User: My target is a bacterial nucleotidyltransferase family protein, and I have a 67-residue minibinder for it.

Target: MRYLFIGKSGAILLGFPDTTQDADLFVEKDAANARALVHALRSLGFRLTGTEAEEIERGKDFVQLRNGPFDLDLVFAPDGIERFEDAWRRRVMVEGFPVCHLDDIIASKEAARRAKDLESLPRLRAFRDYWRSHRREP

Starting binder: DDDDDDDEDELEAAKIFYGVMRIYMKRGKKLSKEVRKILRKLIKVAEKTGDPEYEYIKEKFKEYLKR

Modelled complex:
Amino acid sequence: MRYLFIGKSGAILLGFPDTTQDADLFVEKDAANARALVHALRSLGFRLTGTEAEEIERGKDFVQLRNGPFDLDLVFAPDGIERFEDAWRRRVMVEGFPVCHLDDIIASKEAARRAKDLESLPRLRAFRDYWRSHRREP
Amino acid sequence: DDDDDDDEDELEAAKIFYGVMRIYMKRGKKLSKEVRKILRKLIKVAEKTGDPEYEYIKEKFKEYLKR
């Protein structure tokens, strides 16, 4: 199964000093991968409807899940990232789970250009400058 | 062959949930009854497989249950 923590939740896992109410996963758009994710989410207690399972399996660009133990956003085609494989190659492993590189998180927000993304970008860019200079975890 | 993939999917669910717990615990929230039930389930899954990759995650889940 291939996925990457992305968005604000990804940045937080890389050390960004913020909080969020949901997790964001960039998921590889592949039928077998999507079916595996549906099984994993059900094992976590998500009560996926038939429609939600179908949307995930066909890789709908954005699926919001609010029917489980936590709020989860699935993104299959985030703006600003051409191919999943490219983001996968750049991934940062944090204690055994994969996170999008901070450059990719920022690029996705820049391309999306939503008001909340534009508001957060200066802080994320400052964090990236710090992160590049201090990339040693204590 | 494909039937063994269900165990791998549950182990991947454990990794996803560990990442979510890291985000969740930064907020300082008390763990709900439902979250505690999931932690206990995932600990059993990790024990069943015996996979060393998941031993670290299992120990972290046990720590969360003590809070």

What is the site like?

Expert: It spans helices, strands and loops. The target offers a hydrophobic surface, including Phe5, Leu13, Leu44 and Phe70, along with a polar loop at Thr19 to Asp22. The binder's first helix makes most of the contacts. All structures here are computed rather than measured, as is every verdict on whether binding improves, suffers or holds.

User: What does D9I do?

Expert: Binder Asp9, in helix 1, touches target Ala36 and hydrogen-bonds to His39. The substitution is predicted to be helpful, and this mutant becomes the current lead. Ile9 rests against target His39 and Ala40, suggesting that nonpolar packing is worth more here than the hydrogen bond.

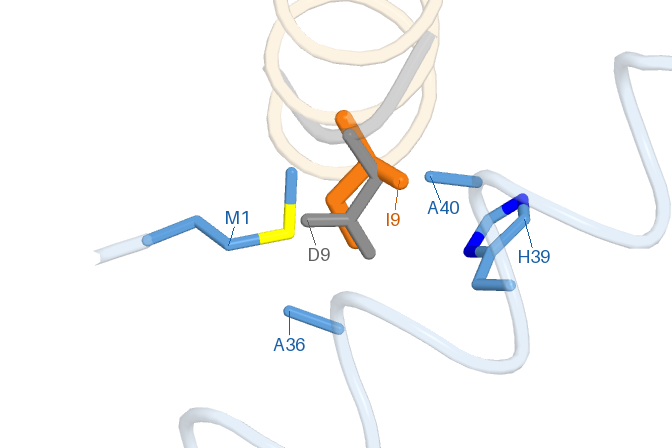
D9I beside target His39 and Ala40, with the old side chain gray, the new one orange and target residues blue. Here and below, any dashes link polar atoms that lie close in one sampled model; a bond that most other predictions lack is treated as absent in the text.

User: And I23M/R27Q/I38T?

Expert: Binder Ile23 touches target Ser9 and Leu13, Ile38 touches target Leu44 and Pro69, and Arg27 has no stable partner in the current lead. Together the substitutions are predicted to be helpful and are kept. Met23 extends to target Thr20, Asp22 and Ala23, Gln27 hydrogen-bonds to the Thr20 backbone, and Thr38 makes only light contact. Better engagement of the polar loop may explain the gain, though no single substitution can be credited.

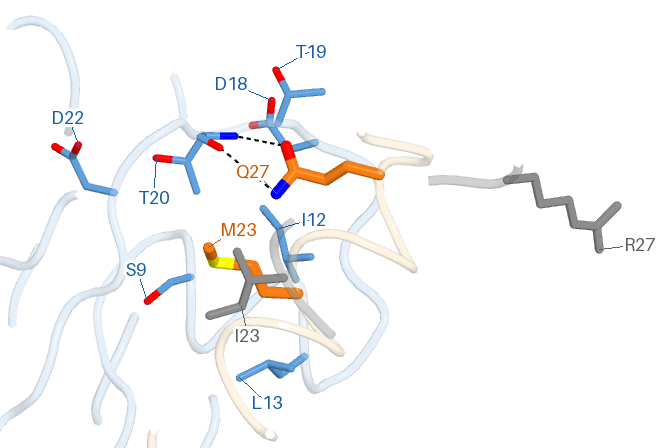
I23M and R27Q near target Leu13, Thr19, Thr20 and Asp22.

User: What about V35F?

Expert: Binder Val35, in helix 2, only grazes target Pro69. Phenylalanine is predicted to be helpful and joins the current lead. Its ring reaches target Phe70, probably filling space that valine cannot.

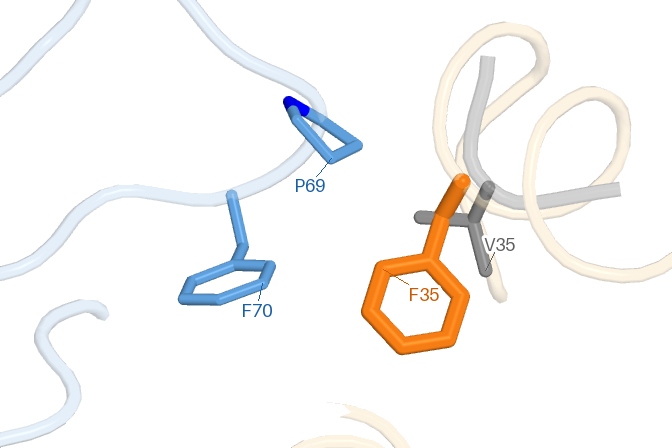
V35F with target Pro69 and Phe70.

User: How does F17A fare?

Expert: Binder Phe17 lies against target Leu44, Pro69 and Phe70. Trimming it is predicted to be helpful, so Ala17 stays. Alanine makes little contact, but binder Ile16 now meets target Leu44, and binder Glu10 and Tyr24 hydrogen-bond to target Ser43 and Gln21, respectively. Perhaps removing the ring relieves crowding near binder Phe35.

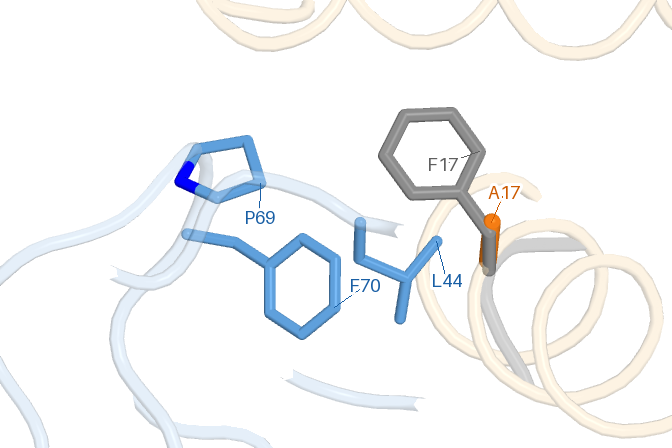
F17A with target Leu44, Pro69 and Phe70.

User: Y18F?

Expert: Binder Tyr18 contacts target Glu95 and Phe97, hydrogen-bonding to the former. Losing the hydroxyl is predicted to be harmless, and the current lead is unchanged. Phe18 keeps both neighbours while binder Tyr56 bonds to Glu95, so the original bond looks dispensable.

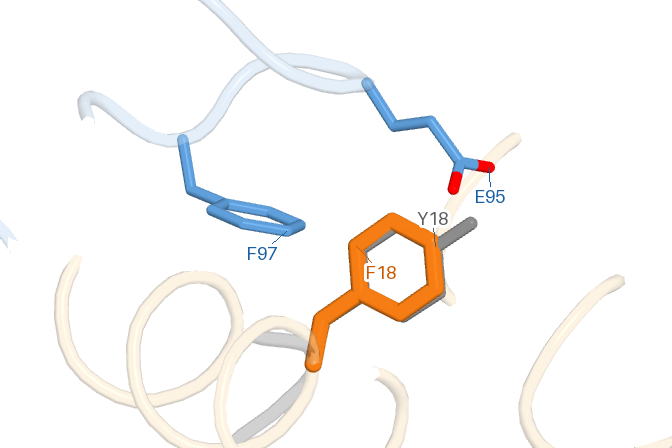
Y18F beside target Glu95 and Phe97.

User: What happens with K26A?

Expert: Binder Lys26 leans on target Ile12 and Leu13. The prediction is neutral, and the mutant is not adopted. Ala26 just brushes Ile12, implying that the lysine's packing adds little.

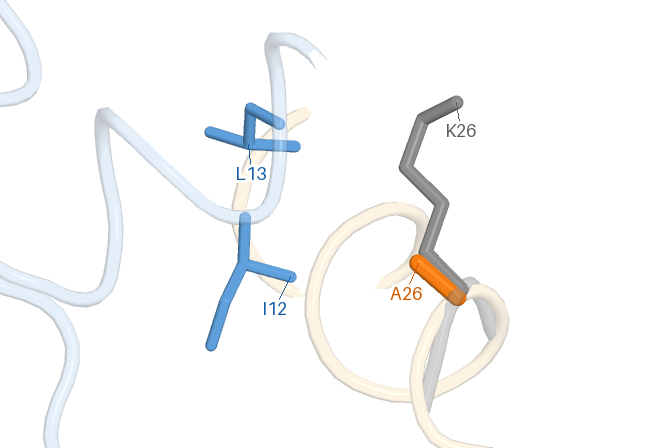
K26A beside target Ile12 and Leu13.

User: And Y56F?

Expert: Binder Tyr56, in helix 3, scarcely reaches target Glu95 in the current lead. The swap is predicted to be harmless but is not kept. Phe56 is equally peripheral, which probably explains why.

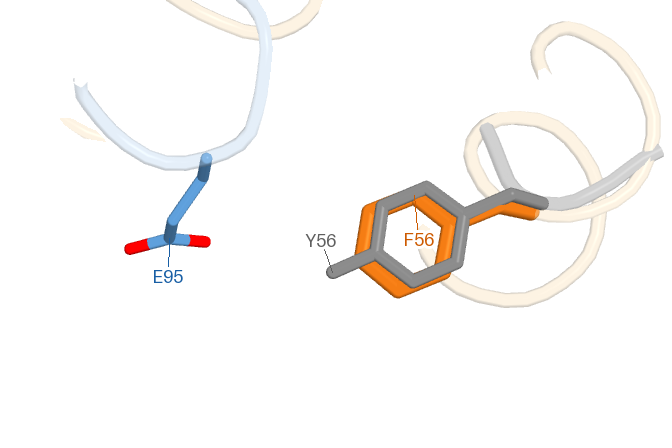
Y56F near target Glu95.

User: What about A13I/Y18K/V20F/Q27N?

Expert: Binder Ala13 sits against target Ala40 and Leu44, Tyr18 against Glu95 and Phe97, Val20 against Phe5, Ala23 and Phe70, and Gln27 against Ile12 and the polar loop. This mutant is predicted to be very harmful and is dropped. No reliable bound arrangement emerges, so contacts cannot explain it. Overfilling snug positions 13 and 20 is one possibility.

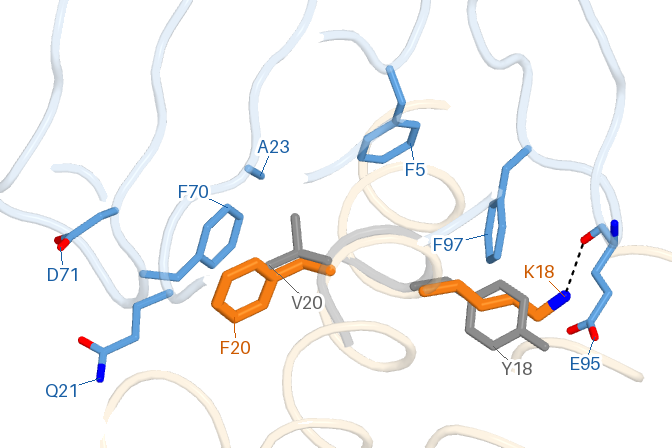
V20F and Y18K with target Phe5, Phe70, Glu95 and Phe97.

User: How about E10Q/Y18F/K26A/R67Q?

Expert: Binder Glu10 hydrogen-bonds to target Ser43, Tyr18 and Lys26 have the partners already described, and Arg67 has none. The combination is predicted to be helpful and becomes the current lead. Gln10 and Ala26 make only faint contact, Phe18 keeps its packing, binder Ile16 gains target Phe70, and binder Tyr56 bonds to target Glu95. Y18F and K26A are each neutral alone, so the gain may come from the glutamines or from the combination.

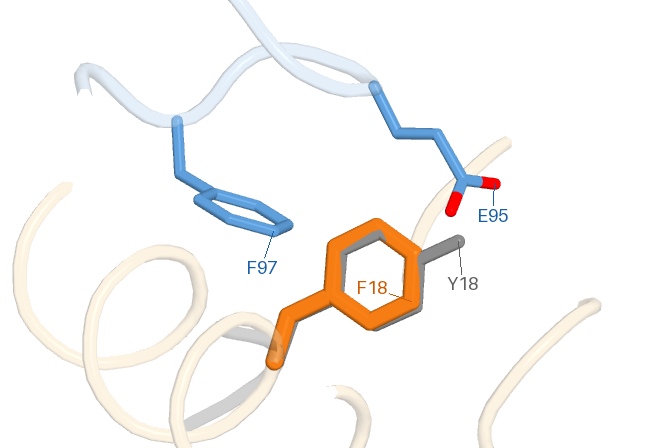
Y18F with target Glu95 and Phe97.

User: What does V20D do?

Expert: Binder Val20 nestles among target Phe5, Ala23 and Phe70. Aspartate is predicted to be severely harmful, so valine stays. Asp20 retains only Phe70, and binder Arg22 and Met23 also lose contacts. Burying a charge in this hydrophobic patch is the likely cost.

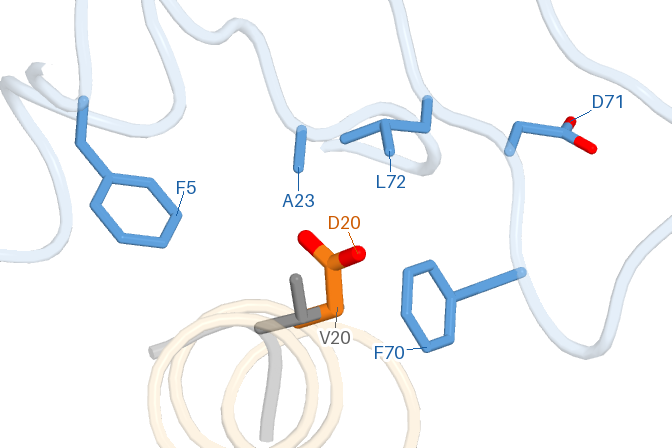
V20D among target Phe5, Ala23 and Phe70.

User: And Q10K/Y24A/Q27T/K29L?

Expert: Binder Gln10 skims target Ser43, Tyr24 hydrogen-bonds to target Gln21, and Gln27 and Lys29 both bond to the target's Thr20 backbone. Predicted to be harmful, this set is discarded. Those hydrogen bonds vanish, and binder Val20 loses target Phe5 and Ala23. Releasing the loop plausibly loosens the neighbouring packing, though individual effects are unresolved.

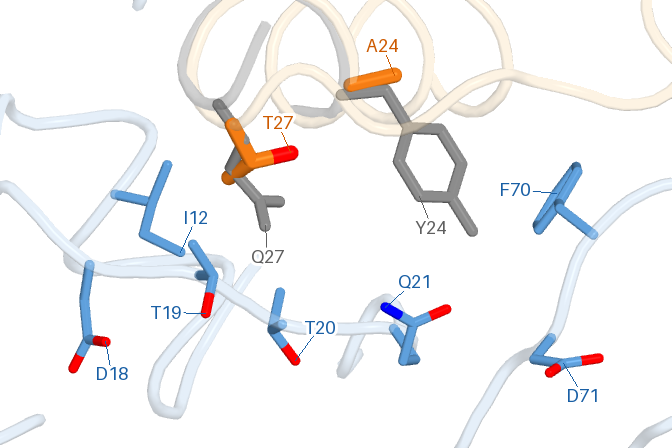
Q27T and Y24A near target Thr19, Thr20 and Gln21.

User: D6E?

Expert: Binder Asp6 has no lasting target contact. Lengthening it is predicted to be harmless, leaving the current lead in place. Glu6 hydrogen-bonds to target His39, but such a bond at the rim may gain little over bonding to water.

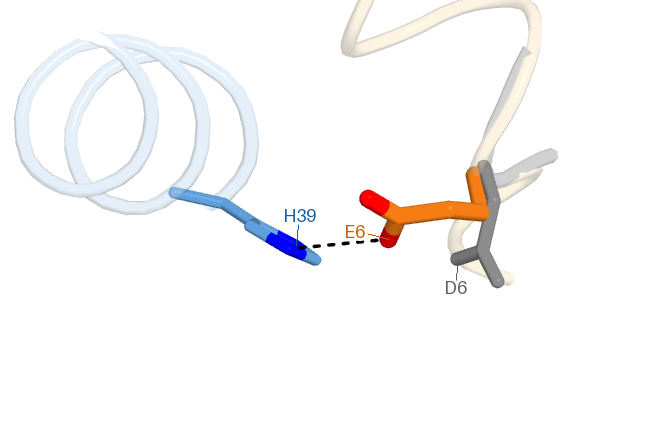
D6E beside target His39.

User: What about E12W/R22L/M23L/K29E?

Expert: Binder Glu12 touches target Met1, while Arg22 forms a salt bridge with target Glu95 and touches Phe97. Binder Met23 spans target Ser9, Leu13, Asp22 and Ala23, and Lys29 bonds to target Thr20. The mutant is predicted to be harmful and is set aside. Trp12 adds target Tyr3 and Ala40, and Leu23 remains well packed, but the salt bridge and the Lys29 bond disappear. Those polar losses may outweigh the added packing.

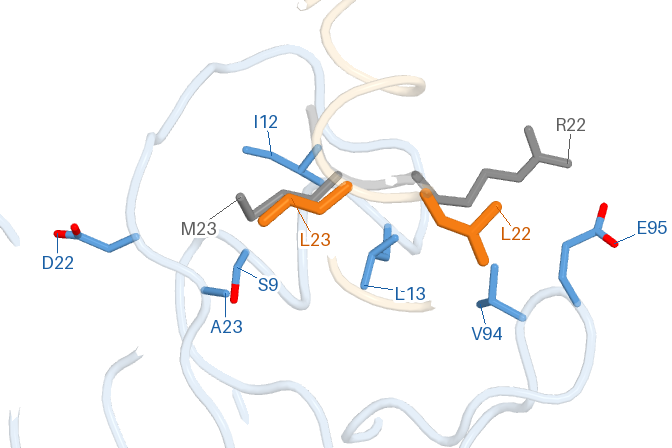
M23L and R22L with target Ser9, Leu13 and Glu95.

User: How does E34A/E55A/Y56F fare?

Expert: Binder Glu34 pairs with target Arg47 and touches Pro69, Glu55 has no steady partner, and Tyr56 bonds to target Glu95. The trio is predicted to be harmless and is not carried forward. Both the salt bridge and the hydrogen bond go, suggesting neither is essential.

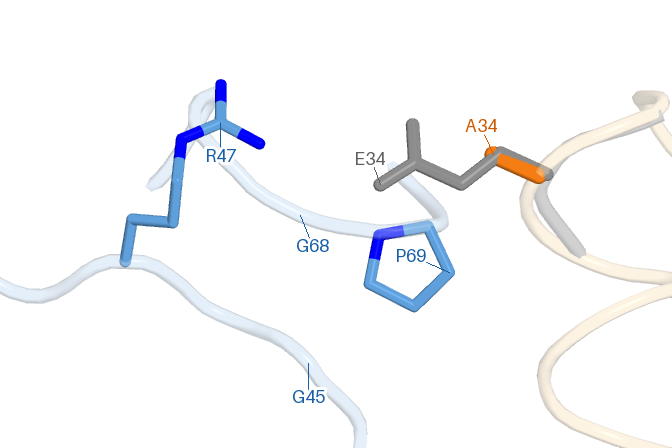
E34A near target Arg47 and Pro69.

User: And E34A alone?

Expert: Binder Glu34 starts with the same salt bridge to target Arg47. The prediction is again neutral, and the current lead stands. Ala34 merely grazes target Pro69, so the bridge seems to contribute little, perhaps because water competes for both charges.

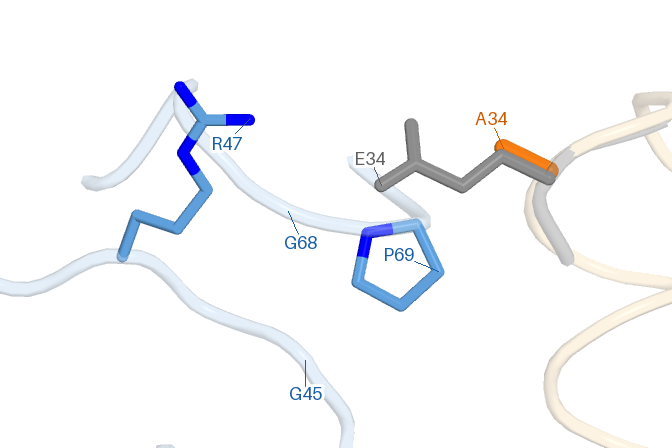
E34A with target Gly45, Arg47, Gly68 and Pro69.

User: What of E12W/F18K/R22N/Y56W?

Expert: Binder Glu12 meets target Met1, while Phe18, Arg22 and Tyr56 gather around target Glu95, the first two also touching Phe97. These substitutions are predicted to be harmful and are not kept. Trp12 spreads onto target Tyr3, Leu37 and their neighbours, and Lys18 and Trp56 touch Phe97, but Asn22 has no salt bridge. A poorer hold on Glu95 may be responsible, although Trp12 cannot be excluded.

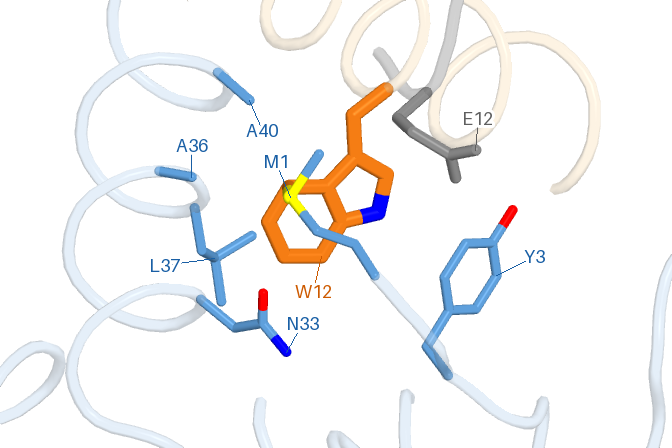
E12W among target Met1, Tyr3, Leu37 and Ala40.

User: D51N?

Expert: Binder Asp51 lies in a loop without steady target contact. Removing its charge is predicted to be harmless, and the current lead remains. Asn51 also finds no partner, consistent with a position outside the interface.

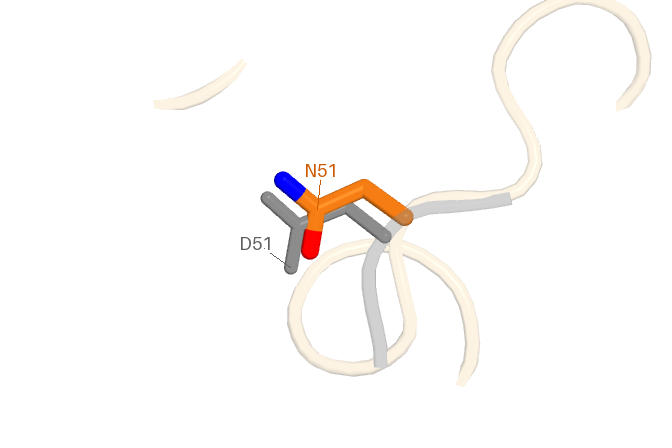
D51N, with no target residue close enough to draw.

User: What does Q27K do?

Expert: Binder Gln27 touches target Ile12 and Thr19 and bonds to the Thr20 backbone. Lysine is predicted to be harmful, so glutamine stays. Lys27 bonds to the target's Gln21 backbone instead, while binder Tyr24 and Lys29 lose their hydrogen bonds to the loop. The new bond apparently disrupts a wider network.

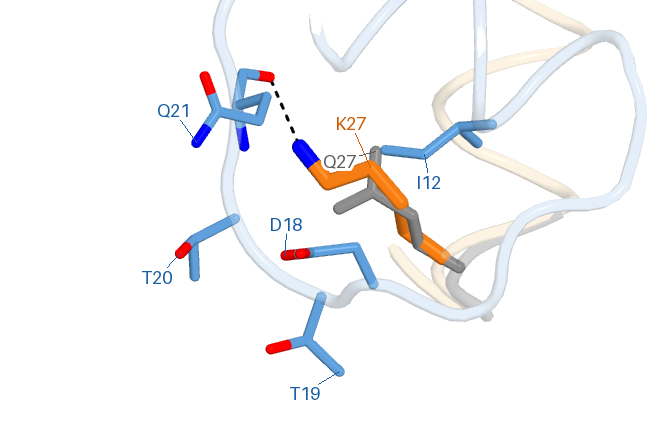
Q27K beside target Thr19, Thr20 and Gln21.

User: Which design is best overall, and what does this target want?

Expert: The best carries D9I/E10Q/F17A/Y18F/I23M/K26A/R27Q/V35F/I38T/R67Q. It is predicted to bind far better than the start, with a confidently modelled interface.

Final binder: DDDDDDDEIQLEAAKIAFGVMRMYMAQGKKLSKEFRKTLRKLIKVAEKTGDPEYEYIKEKFKEYLKQ

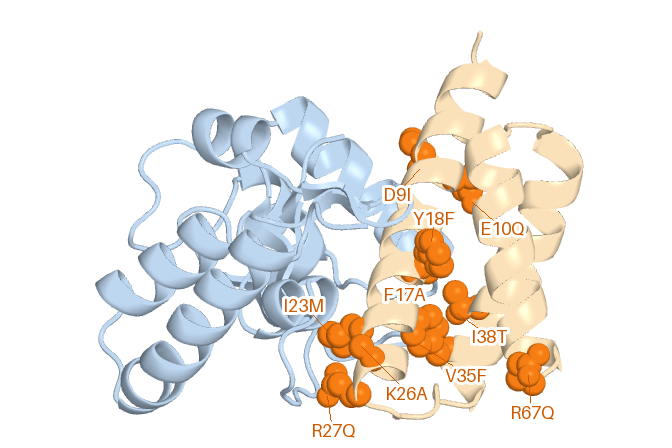
The final complex, with the target pale blue, the binder pale orange and side chains that differ from the start as orange spheres.

The predictions favor a closely fitted hydrophobic face on the binder: Ile9 against target His39 and Ala40, Ala13 and Ile16 against Leu44, and Val20 and Phe35 against Phe70. With Phe35 present, they prefer a small residue at 17. Either tyrosine or phenylalanine serves at 18.

They also favor binder Tyr24, Gln27 and Lys29 hydrogen-bonding to target Thr20 and Gln21. Binder Met23 beside that loop and Arg22 paired with target Glu95 look worth keeping, though that evidence comes from combined substitutions. Binder positions 6, 26, 34, 51 and 56 tolerate the single substitutions tried.

The predictions argue against aspartate at 20, lysine at 27, and trading the loop's hydrogen bonds or the Glu95 salt bridge for extra bulk elsewhere.